Side-chain changes in an antibody Fv against a DUF2087 domain-containing protein

A glutamate in a loop of the target, a DUF2087 domain-containing protein, met both chains of the starting antibody Fv, forming salt bridges with arginines of VH and VL. The site around it combined helices and loops and was rich in acidic side chains. All structures and changes in binding described here came from computation, not from measurement.

Target sequence: MSQKERNVADLFSGGRLIAVPRRAARREQLLAHLAETLFEEGRAYTEPEVNDALRTVHDDCSALRRYLITSGLLTRTRDGSSYRRPDTGESAIPGTTPAA

Starting design: VH: EVQLLESGGGLVQPGGSLRLSCAASGFTVSNYRMSWVRQAPGKGLEWVSSIVGGTGRTYYADSVKGRFTISRDNSKNTLYLQMNSLRAEDTAVYYCARFALKGGSVQSYMDVWGQGTTVTVSS VL: QAVLTQPASLSASPGASASLTCTLRSGFSAVLSIIYWYQQKPGSPPQYLLRYLYDILKQQGSGVPSRFSGSKDASANAGILLISGLQSEDEADYYCMIRRLGVDVFGGGTKLTVL

Numbering runs sequentially along each chain. Binder residues are marked VH or VL, and unmarked residues belong to the target.

1. The first mutant had leucine in place of VL Ile56, a CDR-L2 residue that rested against Thr56 of the target. Predicted affinity was higher than for the starting design, and the mutation was carried forward. Leucine touched the same threonine, so the contacts did not explain the gain. Moving the side-chain branch away from the backbone may have eased the fit.

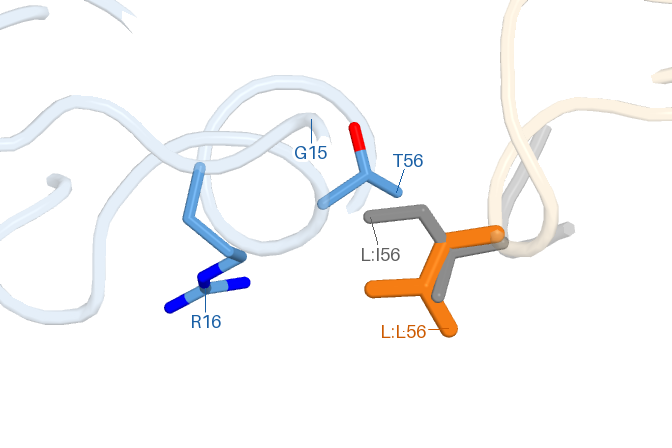
Leucine (orange) in place of VL Ile56 (gray), with target Gly15, Arg16 and Thr56 in blue. The close-ups each come from a single predicted structure, whose polar contacts are dashed; the text counts only contacts that most of the models share.

2. In CDR-H3, asparagine was put in place of VH Ser108, whose backbone hydrogen-bonded to Glu40, the glutamate shared by both chains. This mutant was predicted to bind far worse than the best design so far, and serine stayed. The complex could not be modelled reliably, leaving the new contacts unknown. Possibly the loop needed a small residue here to hold its shape.

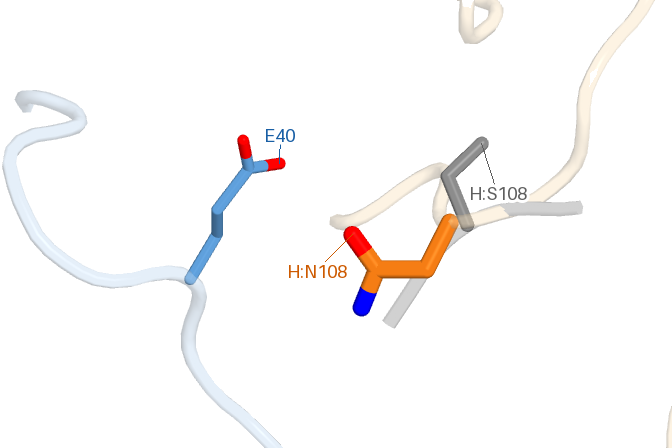
Asparagine in place of VH Ser108, with target Glu40.

3. Tyrosine was tried in place of VH Ser105, which lay against Tyr45 and hydrogen-bonded to it through the CDR-H3 backbone. Predicted affinity was about the same, so the mutation was not kept. Tyrosine preserved those contacts and also reached Glu49, but the backbone hydrogen bond between VH Val106 and Leu38 disappeared. The gain and loss may have offset each other.

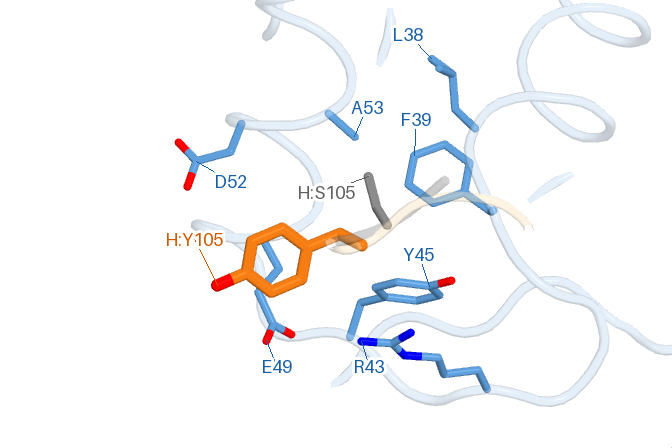
Tyrosine in place of VH Ser105, with target residues including Leu38, Tyr45 and Glu49.

4. The next mutant had tyrosine in place of VL Ser33, a CDR-L1 residue with no lasting contact with the target. The predicted effect was positive, making this the best design so far. The tyrosine leaned against Glu5 and hydrogen-bonded to it, although the backbone bond between VH Val106 and Leu38 was lost. The longer side chain probably helped by carrying a hydroxyl across a gap that serine could not span.

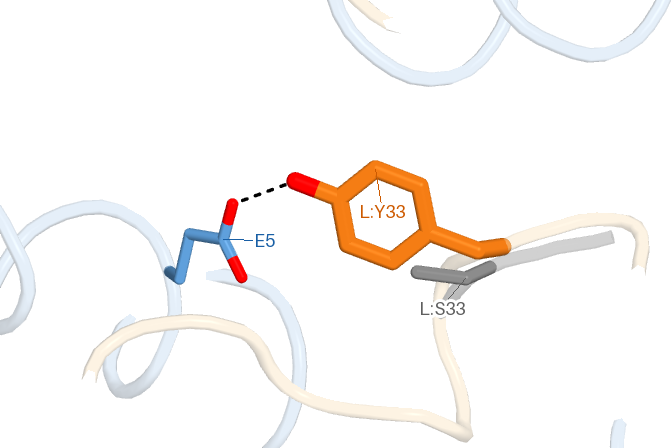
Tyrosine in place of VL Ser33, with target Glu5.

5. Back in CDR-L2, phenylalanine went in place of VL Leu56, which at this stage only grazed Arg16 and Thr56. The mutation was predicted to weaken binding, and leucine was retained. The ring settled against Arg16 but no longer touched Thr56. A bulky, rigid side chain may have fitted poorly between these target residues.

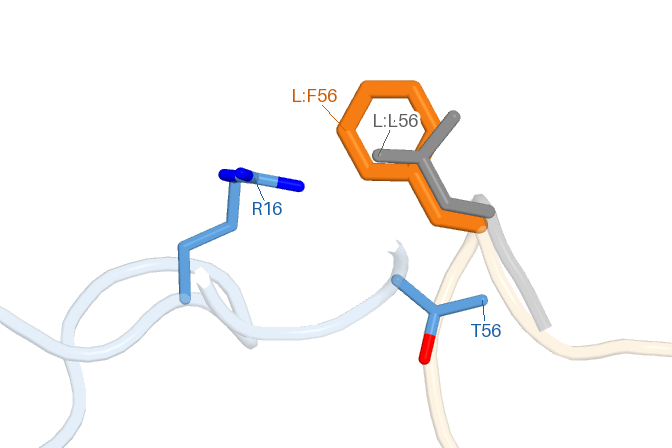
Phenylalanine in place of VL Leu56, with target Arg16 and Thr56.

6. Histidine was put in place of VL Leu101, a CDR-L3 residue whose backbone hydrogen-bonded to Glu36. Predicted affinity hardly moved, and leucine stayed. Histidine kept the backbone bond and added a side-chain hydrogen bond to the same glutamate. Polar groups must give up water to pair with each other, which may have cancelled any benefit.

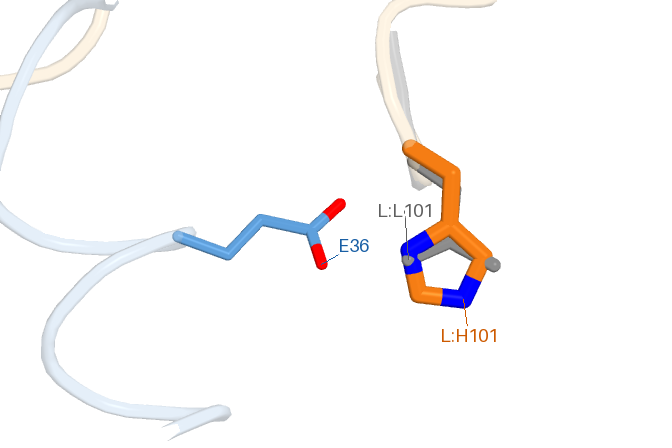
Histidine in place of VL Leu101, with target Glu36.

7. In CDR-H1, histidine went in place of VH Arg33, which formed salt bridges with Glu40 and Glu41. Predicted affinity decreased, so arginine was kept. Histidine made only a hydrogen bond to the backbone of Glu41, while VH Arg57 shifted from Asp87 to Pro98. Shorter than arginine and mostly uncharged at neutral pH, histidine was probably a poor partner for the adjacent carboxylates.

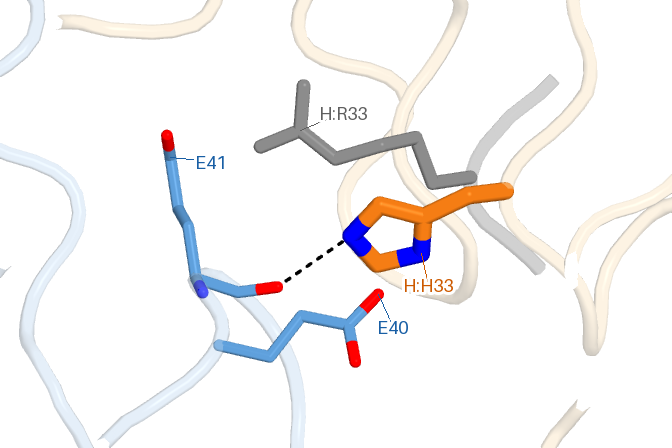
Histidine in place of VH Arg33, with target Glu40 and Glu41.

8. Tyrosine was tried in place of VL Ile34, which sat in CDR-L1 against Thr37 on a target helix. The predicted effect was strongly negative, and the mutation was dropped. Despite its size, tyrosine made only faint contact with Thr37, and VH Arg57 lost its contact with Thr88. The ring may have been too long for this space, disturbing how the whole Fv sat.

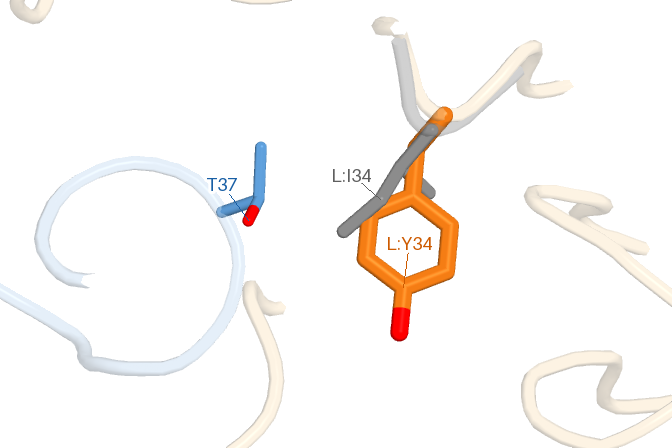
Tyrosine in place of VL Ile34, with target Thr37.

9. This mutant carried asparagine in place of VL Tyr54, a CDR-L2 residue that lay against Gly15, Thr56 and Val57 and hydrogen-bonded to Thr56. It was predicted to bind better and became the best design so far. Asparagine gave up the ring's packing and hydrogen-bonded to the backbones of Gly15 and Thr56. A compact amide, able to donate and accept hydrogen bonds, apparently suited this exposed main chain better.

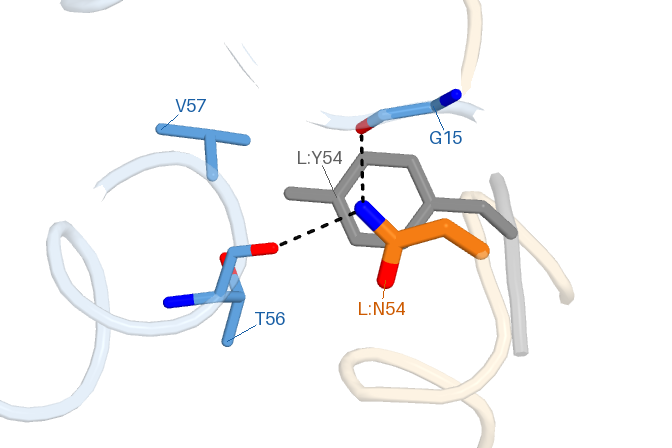
Asparagine in place of VL Tyr54, with target Gly15, Thr56 and Val57.

10. Alanine was put in place of VH Gly56, which made no persistent contact with the target from CDR-H2. The predicted effect was neutral, and glycine remained. Alanine did not engage the target either, though VH Arg33 gained packing against Glu40. The added methyl group probably lay outside the interface.

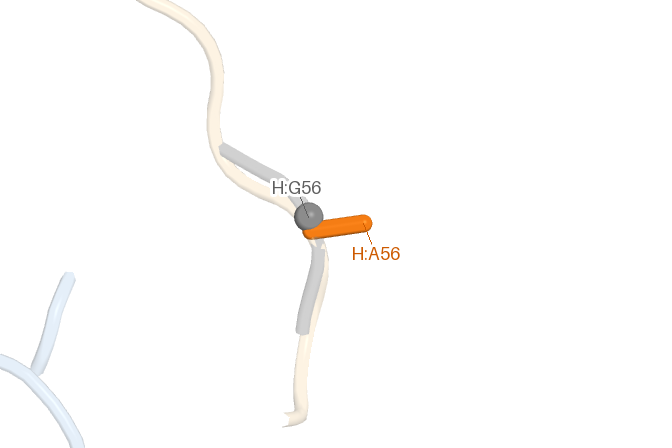
Alanine in place of VH Gly56, with no target residue near enough to show.

11. In CDR-H3, glutamate went in place of VH Gly104, whose backbone hydrogen-bonded to Arg43. The mutant was predicted to bind about as well as the best design so far and was set aside. The backbone bond persisted, but no salt bridge to Arg43 appeared. Nearby, VH Val106 gained contact with Ala53 while VH Ser105 lost its packing against Tyr45. The new charge seemingly found no partner.

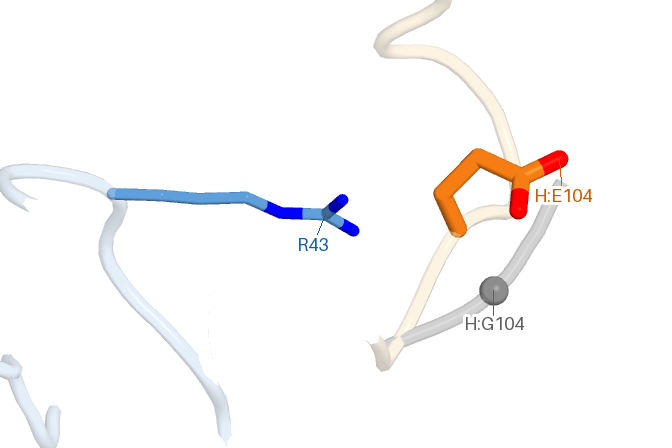
Glutamate in place of VH Gly104, with target Arg43.

12. Glutamine was tried in place of VL Leu56, which by now rested against both Arg16 and Thr56. Predicted affinity was essentially unchanged, so leucine stayed. Glutamine kept the contact with Thr56 and hydrogen-bonded to Arg16. Taken with isoleucine and phenylalanine, this suggested that shape mattered more than polarity, since leucine and glutamine are both medium-sized and unbranched next to the backbone.

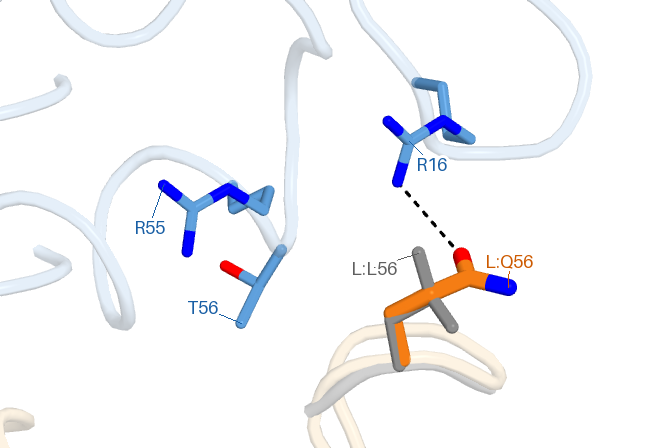
Glutamine in place of VL Leu56, with target Arg16, Arg55 and Thr56.

13. The next mutation put arginine in place of VL Leu101, still linked to Glu36 through its backbone. It had no appreciable effect on predicted binding and was not carried forward. Arginine kept that bond without forming a salt bridge, and VL Leu53 lost contact with Thr37. As with histidine, the position appeared to act mainly through its backbone.

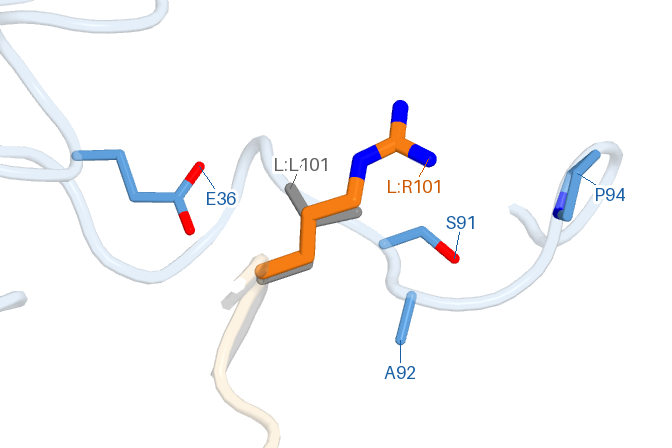
Arginine in place of VL Leu101, with target Glu36, Ser91, Ala92 and Pro94.

14. Leucine went in place of VH Gly56, which still had no regular partner on the target. Predicted affinity stayed about level, and glycine was retained. Leucine also made no lasting contact, and the hydrogen bond from VH Thr55 to Asp87 was lost at no evident cost. Like alanine, it probably sat too far from the target to contribute.

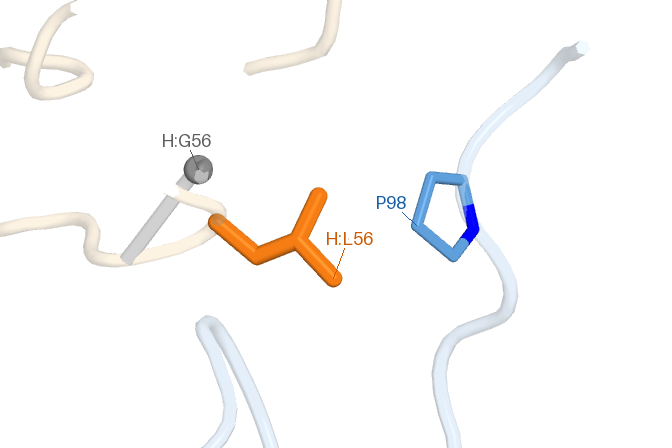
Leucine in place of VH Gly56, with target Pro98.

15. Tryptophan was put in place of VH Gln107, a CDR-H3 residue that hydrogen-bonded to the backbone of Glu36. Predicted affinity was far lower, and glutamine was kept. Tryptophan lacked that bond and merely brushed Glu40. Although VL Leu101 gained packing against Glu36, Glu40 lost its hydrogen bond with VH Ser108 and its salt bridge with VL Arg99, and VH Ser105 no longer lay against Tyr45. The large indole probably displaced the loop and broke up the surrounding network.

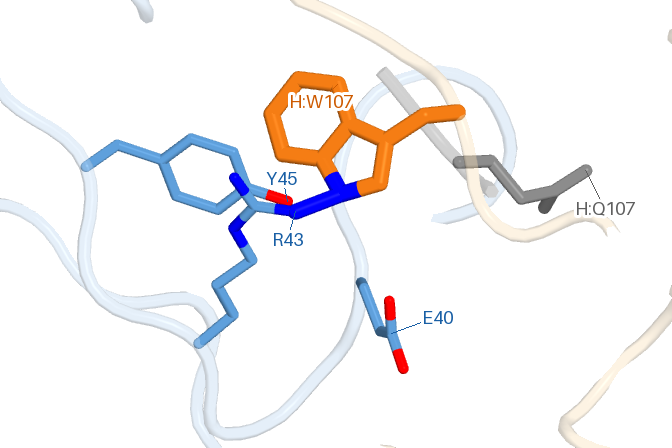
Tryptophan in place of VH Gln107, with the previous binder overlaid on the new pose beside target Glu40, Arg43 and Tyr45.

The best design overall was mutant 9, which combined tyrosine in place of VL Ser33, asparagine in place of VL Tyr54 and leucine in place of VL Ile56. It was predicted to bind far better than the starting design, and its interface was modelled with confidence.

Final design: VH: EVQLLESGGGLVQPGGSLRLSCAASGFTVSNYRMSWVRQAPGKGLEWVSSIVGGTGRTYYADSVKGRFTISRDNSKNTLYLQMNSLRAEDTAVYYCARFALKGGSVQSYMDVWGQGTTVTVSS VL: QAVLTQPASLSASPGASASLTCTLRSGFSAVLYIIYWYQQKPGSPPQYLLRYLNDLLKQQGSGVPSRFSGSKDASANAGILLISGLQSEDEADYYCMIRRLGVDVFGGGTKLTVL

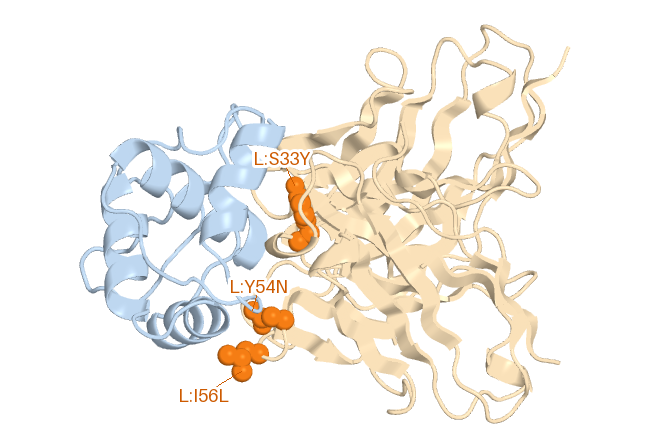
The final complex, with the target in pale blue, the binder in pale orange and side chains that differ from the start as orange spheres.

Against this target, the predictions favored an intact polar network around Glu40 and Glu41: long, positive side chains at VH Arg33 and VL Arg99, an amide at VH Gln107 reaching the Glu36 backbone, and a small residue at VH Ser108. Elsewhere they favored a long hydrogen-bond donor at VL Tyr33 for Glu5, a compact aliphatic side chain at VL Ile34 against Thr37, a short amide at VL Asn54 for exposed backbone, and leucine or glutamine at VL position 56. VL Leu32 also lay against a patch including Val8, Ala9 and Phe12, although, like VL Arg99, it was never varied.

The predictions argued against histidine at VH position 33 and against the added bulk of tryptophan at VH 107, asparagine at VH 108, tyrosine at VL 34 and phenylalanine at VL 56. They offered little reward for new side chains where the backbone made the contact, as at VH Gly104 and VL Leu101, or where the residue stood clear of the target, as at VH Gly56.